# Tuning a minibinder against rubrerythrin

The target is bacterial rubrerythrin.

Target sequence: MVQNDQTAQNLRSAFAGESMAYQRYIVWGEKAKEEGFENVALLFKAIANAEQVHAGNHFRAHANEEGGFLVAGGGEFGYSSTSENLVGAIAGEEGEIEQMYPAYSLVAKDQGESEAVRSFHYALEAEQIHAKLFRDAKEHVDQGQDIELEYVSICQVCGHTVVDDIPEKCPVCGEPSSEFRKFTKQIVSE

Starting binder: SEAEYTRLLLREGEILLGRAQANHALIERQFRNGEIGRPEYEGKIAFARDIIRQHQAVVAHRRALQ

Backbone model:
Amino acid sequence: MVQNDQTAQNLRSAFAGESMAYQRYIVWGEKAKEEGFENVALLFKAIANAEQVHAGNHFRAHANEEGGFLVAGGGEFGYSSTSENLVGAIAGEEGEIEQMYPAYSLVAKDQGESEAVRSFHYALEAEQIHAKLFRDAKEHVDQGQDIELEYVSICQVCGHTVVDDIPEKCPVCGEPSSEFRKFTKQIVSE
Amino acid sequence: SEAEYTRLLLREGEILLGRAQANHALIERQFRNGEIGRPEYEGKIAFARDIIRQHQAVVAHRRALQ
Repeated sequence: MVQNDQTAQNLRSAFAGESMAYQRYIVWGEKAKEEGFENVALLFKAIANAEQVHAGNHFRAHANEEGGFLVAGGGEFGYSSTSENLVGAIAGEEGEIEQMYPAYSLVAKDQGESEAVRSFHYALEAEQIHAKLFRDAKEHVDQGQDIELEYVSICQVCGHTVVDDIPEKCPVCGEPSSEFRKFTKQIVSE
Repeated sequence: SEAEYTRLLLREGEILLGRAQANHALIERQFRNGEIGRPEYEGKIAFARDIIRQHQAVVAHRRALQ
């Protein structure tokens, strides 16, 4: 439960940013599918779920601060070719990695806000993977090629993102493989 | 030691503050060079200033522990 006003504000801003990232990635994923990049579309859809996990964790860490707030969150806007949309995706992930989460984590640590520290840490770890995956996707798309993958799995506790594997244990949060949600091009029950 | 640990904490804060200041300078340069427009600049620079302010508060707190 959050006690300090600055960390509460940071949780709200991170929640907003992650919620916007979720929606941008859904829309950009649909564009990738329209352009014939089926695996890039899958990547966007899976990473959008990771952003939902991050947003949910931030929201729950904020939970003892009730009421209405005006919230400022950053997001990279744009809707164009998949190549251009990936520029926005990379920029957003890198801004979170380099600027937002390091600041929010440091403040939360200094304030003794352990739930917020964990929530920001989980997101920061995942965003580093997302940036690498989006950069690889952009390289392929710029050559007119799709990426190669079979599925993506997302830890529902921390948002850890893994291509073509489901770990026995999440390397970030330690939760078992049963916490992973698998994303395929054809939705599979279970 | 406790003194060594608190010096390491201060150095961490100073490094991250420097990184935030460099990001602010980059945004200023991008606007000056016409790489980003005014609405984008205004949003990004406000966020960068807030990040710097937060790091400055952390550094000040950690200095007080010295």

Every structure and binding outcome here is a computational prediction, and none has been measured.

## Design 1: R19Y

Is R19Y predicted to help or harm binding?

Prediction: It harms it greatly.

R19, on the binder's first helix, only brushes target I97, E98, Q99 and P102. With tyrosine there, the binder has no reliable modelled placement. A rigid, neutral ring may suit this spot less well than a flexible, positive chain. The starting binder remains the working design.

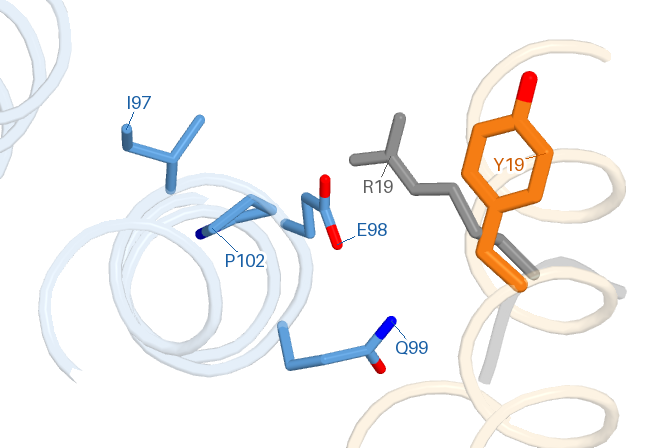
R19Y near target I97, E98, Q99 and P102, with the old side chain gray, the new one orange and target residues blue. Only one of the repeated predictions is pictured each time, with dashes for its possible hydrogen bonds; some don't hold up in repeat predictions, and the text doesn't count them.

## Design 2: F47I

Does F47I leave predicted binding unchanged?

Prediction: No, it falls sharply.

On the second helix, binder F47 rests against target M100, while isoleucine merely grazes target G74. Binder Q54 gains contact with target Y104, but binder R53 and Q54 both lose target Q6, and binder R62 stops leaning on target L106. These distant changes suggest that the whole helix shifts. F47 stays.

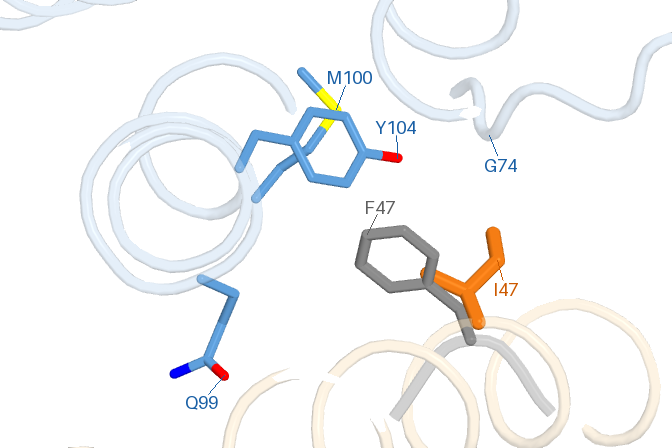
F47I with target G74, Q99, M100 and Y104.

## Design 3: Q54H

Should the Q54H variant bind more tightly or more loosely than the working design?

Prediction: Far more loosely.

Binder Q54, on the second helix, lies against target Q6 and V107 and hydrogen-bonds to target N10. The histidine variant cannot be placed on the target with confidence. Although histidine also forms hydrogen bonds, its ring may lack the reach and geometry of glutamine's amide. The mutation is dropped.

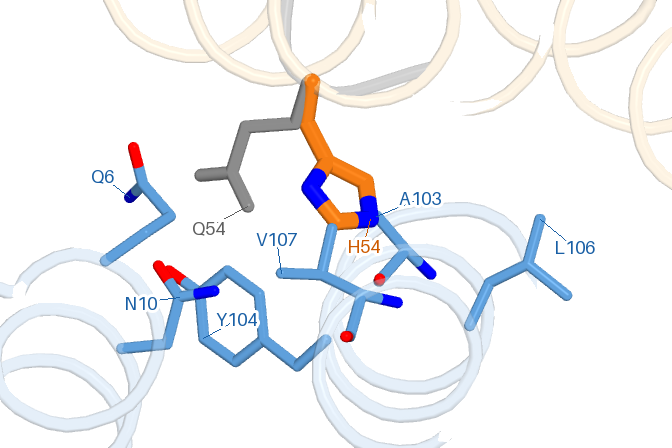
Q54H laid onto the earlier design's pose, with target Q6, N10, A103, Y104, L106 and V107.

## Design 4: H61L

Is H61L expected to keep, gain or lose binding?

Prediction: It is likely to lose a great deal.

Near the end of the second helix, binder H61 lightly touches target D110. Leucine presses closer but offers that carboxylate no polar partner. The binder also seems to shift: its F47 and I51 meet target Q99 and its Q54 hydrogen-bonds to target Q6, while its L16 and N23 leave target L106 and Q99, respectively. H61 stays.

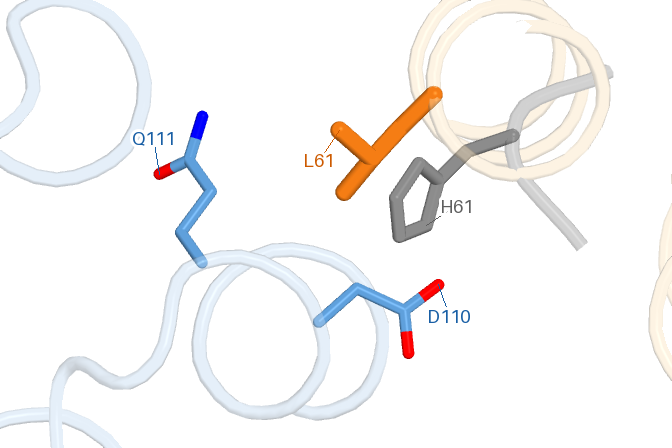
H61L beside target D110 and Q111.

## Design 5: Q54V

Does Q54V improve predicted binding?

Prediction: No, it makes it much worse.

Valine is too short and nonpolar to reproduce the hydrogen bond from binder Q54 to target N10, and again no dependable complex emerges. Since both a polar ring and a small hydrophobe fare badly, the site probably needs glutamine's combination of length and polarity. The working design is unchanged.

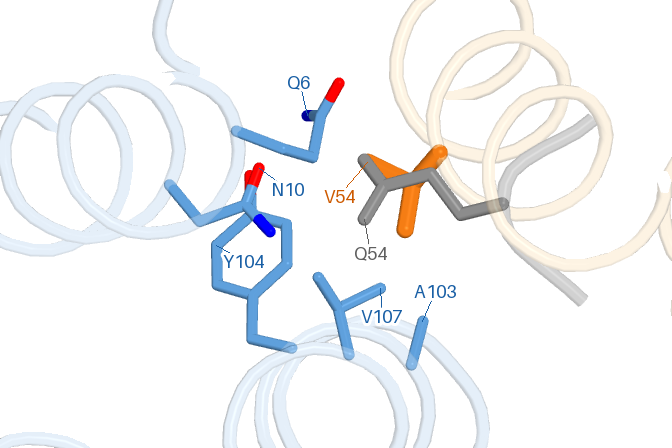
Q54V with target Q6, N10, A103, Y104 and V107.

## Design 6: K44G

Does K44G tend to improve or spoil modelled binding?

Prediction: It spoils it badly.

Binder K44, on the second helix, forms a salt bridge with E76 in a target loop. With glycine, the binder's placement becomes uncertain. Removing the positive charge may leave binder E40 facing that like-charged glutamate unshielded, and glycine may also loosen the helix. This mutation cannot separate those effects. K44 stays.

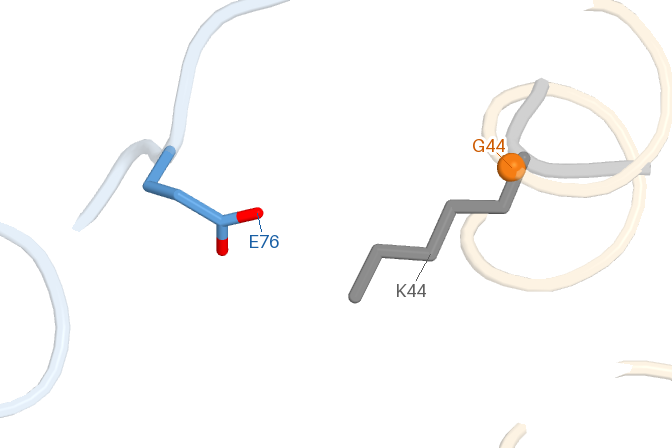
K44G laid onto the earlier design's pose, with target E76.

## Design 7: R19K

Is R19K expected to help or harm binding?

Prediction: It helps.

Where arginine skims target I97, E98, Q99 and P102, lysine skims only Q99. Farther away, binder H61 gains a hydrogen bond to target D110, while binder R62 leaves target L106. Unlike tyrosine, lysine preserves charge and flexibility, and its slimmer tip may let the binder settle better, though the local contacts do not explain the gain. R19K joins the working design.

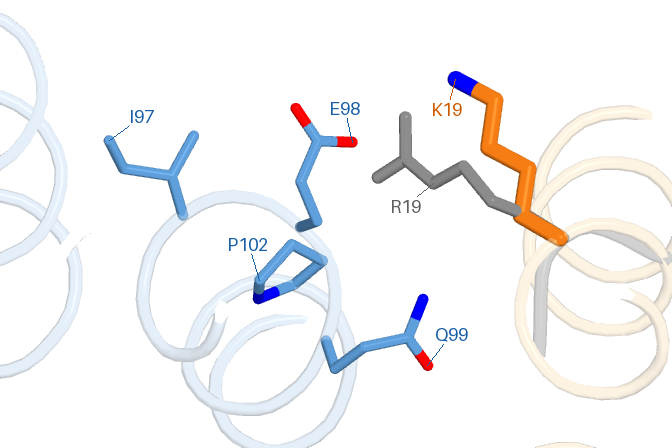
R19K near target I97, E98, Q99 and P102.

## Design 8: H55L

Does modelled binding stay the same with H55L?

Prediction: No, it goes up.

Histidine and leucine at this second-helix position both sit against target A103, but leucine is plausibly the better match for a methyl group. The first helix also engages more: binder L9 meets target L106 and K109, and binder E12 forms a salt bridge with that lysine. Binder Q54 gives up target V107. The working design now carries R19K+H55L.

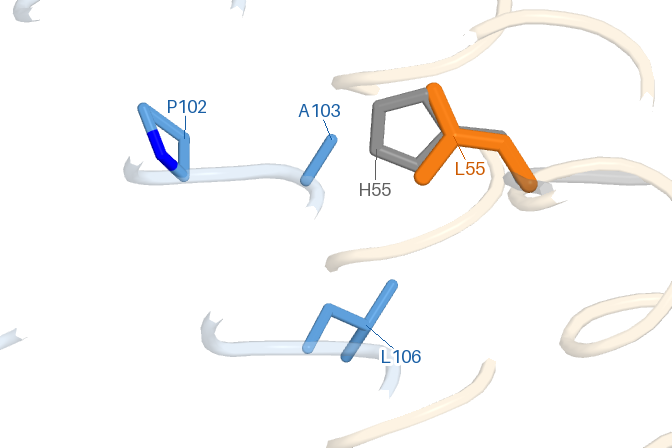
H55L with target P102, A103 and L106.

## Design 9: L16I

Would L16I be expected to bind more tightly or more loosely than the working design?

Prediction: Neither; it binds about as well.

On the first helix, binder L16 covers target P102 and L106. Isoleucine holds both contacts, although binder L9 slips off target L106. A hydrophobe of the same size appears sufficient for this nonpolar patch. With no clear gain, L16 stays.

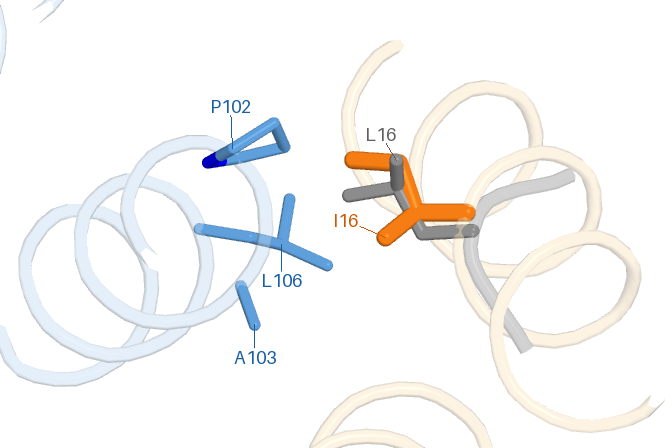
L16I with target P102, A103 and L106.

## Design 10: Y5L

Is the Y5L variant predicted to keep, gain or lose binding?

Prediction: It is likely to keep it.

Binder Y5, early in the first helix, makes only glancing contact with target K109, and leucine has no lasting contact at all. The ring probably contributes little at this edge of the interface. The mutation is not carried forward.

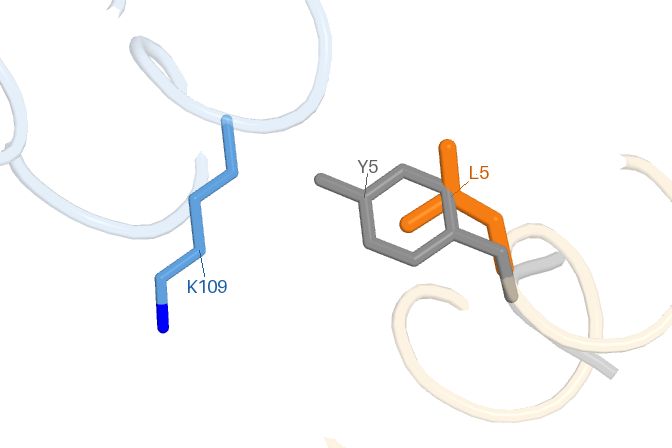
Y5L near target K109.

## Design 11: E12M

Does E12M improve computed binding?

Prediction: No, it is roughly neutral.

Binder E12, on the first helix, lies against target L106 and pairs with target K109. Methionine loses the salt bridge and only grazes the leucine. The ion pair thus seems dispensable, perhaps because water competes for both charges. E12 remains in the working design.

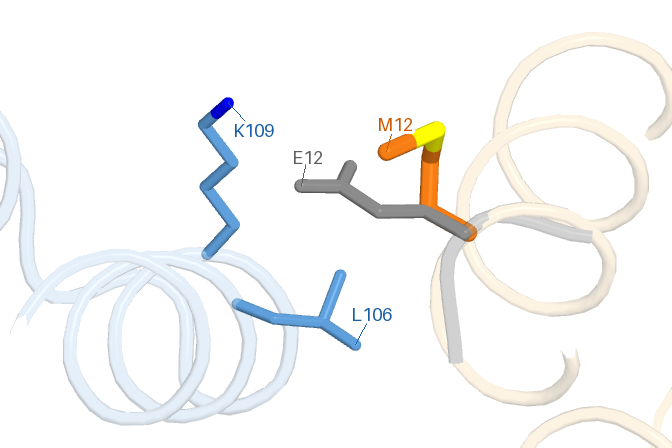
E12M with target L106 and K109.

## Design 12: F47L

Is F47L predicted to improve or spoil binding?

Prediction: It seems to do neither.

Leucine gives up binder F47's contact with target M100 and just brushes target G74, much as isoleucine does in design 2. These local contacts do not explain the different outcomes. Leucine may sit better in a helix, or R19K+H55L may make the binder more tolerant; side chain and background both differ. F47 stays.

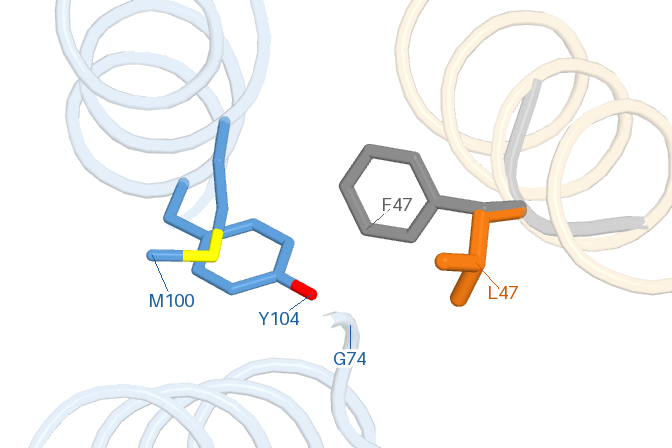
F47L with target G74, M100 and Y104.

## Design 13: G43A

Does G43A help or harm predicted binding?

Prediction: Neither, really.

At binder position 43, on the second helix, neither glycine nor alanine keeps in contact with the target. Alanine generally favors helices, but any such benefit does not show in this outcome. The working design keeps G43.

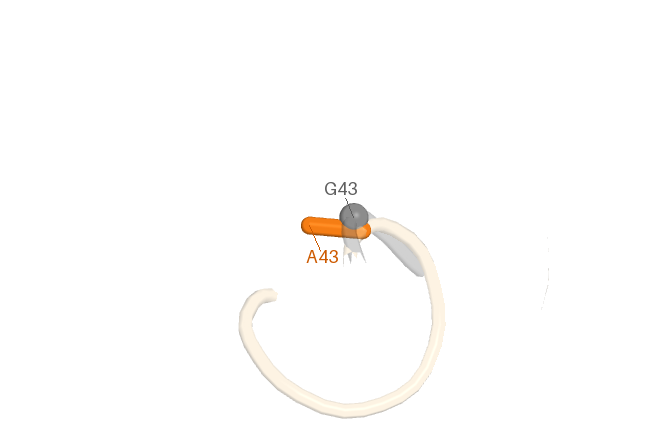
G43A, with no target residue close enough to be drawn.

## Design 14: F47R

Is binding predicted to stay unchanged with F47R?

Prediction: Yes, essentially unchanged.

Arginine preserves binder F47's contact with target M100, presumably through its long hydrocarbon stem. Binder I51 moves from target A103 and Y104 to target Q99. Together with F47L, this suggests that the current working design does not need an aromatic ring here. F47R is not adopted.

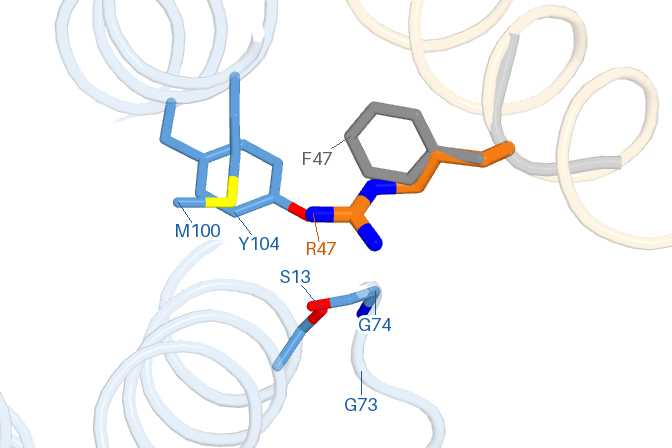
F47R with target S13, G73, G74, M100 and Y104.

## Design 15: L16A

Should L16A bind more tightly or more loosely than the working design?

Prediction: More loosely.

Unlike binder L16, alanine misses target P102 and scarcely reaches target L106. Binder L55 picks up contact with L106, but binder L9 and V58 lose it, and L9 also leaves target K109. Since isoleucine is tolerated, hydrophobic bulk is probably what this position supplies. L16 stays.

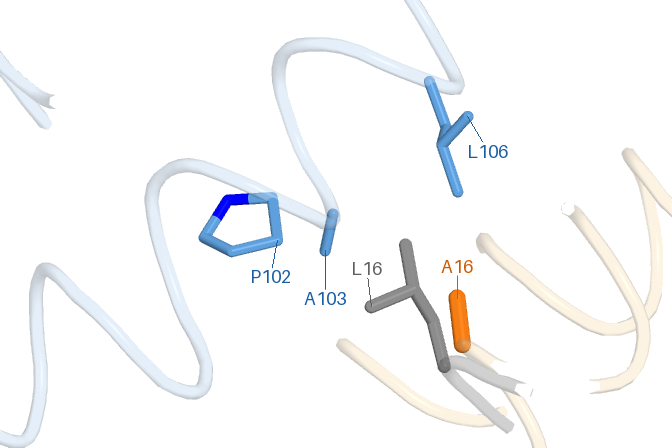
L16A with target P102, A103 and L106.

## Design 16: I51W

Is I51W expected to keep, gain or lose binding?

Prediction: It is likely to keep it.

Binder I51, on the second helix, contacts target A103 and Y104; tryptophan instead spans target Q99, M100 and Y104. Binder F47 moves from target M100 to A72 and G73, and binder K19 gains a backbone hydrogen bond with target Q99. The larger ring appears to trade contacts without net benefit, so I51 stays.

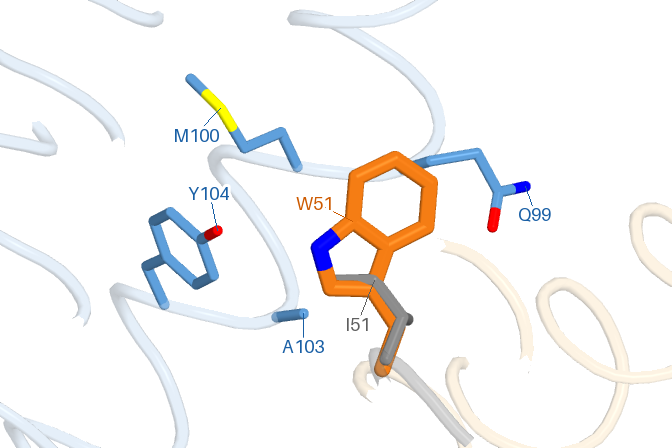
I51W with target Q99, M100, A103 and Y104.

## The final design

The best design overall is design 8, R19K+H55L, which is predicted to bind far better than the starting binder and has a confidently modelled interface.

Final binder: SEAEYTRLLLREGEILLGKAQANHALIERQFRNGEIGRPEYEGKIAFARDIIRQLQAVVAHRRALQ

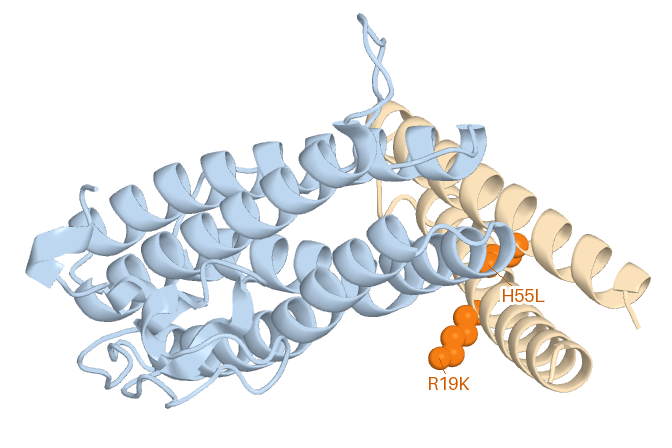
The final complex, with the target pale blue, the binder pale orange and the side chains that differ from the start as orange spheres.

## What this target wants

The predictions favor hydrophobic side chains over the target's helical patch of P102, A103, Y104, L106 and V107. Binder L9, L16, I51, L55 and V58 cover it. Position 16 needs the bulk of leucine or isoleucine, and position 55 does better with leucine than histidine.

Around that patch, the predictions favor polar partners: binder Q54 for target N10, K44 for target E76, and H61 for target D110. Binder R53 and R62 also engage target Q6 and D110, respectively, but are not tested by mutation, and neither are L9 and V58. At binder position 19, lysine is preferred to arginine.

Binder positions 5, 12, 43 and 51 tolerate the replacements tried. Position 47 accepts leucine or arginine once R19K+H55L is present, although isoleucine fares badly in the starting binder. The predictions argue against alanine at 16, tyrosine at 19, glycine at 44, histidine or valine at 54, and leucine at 61.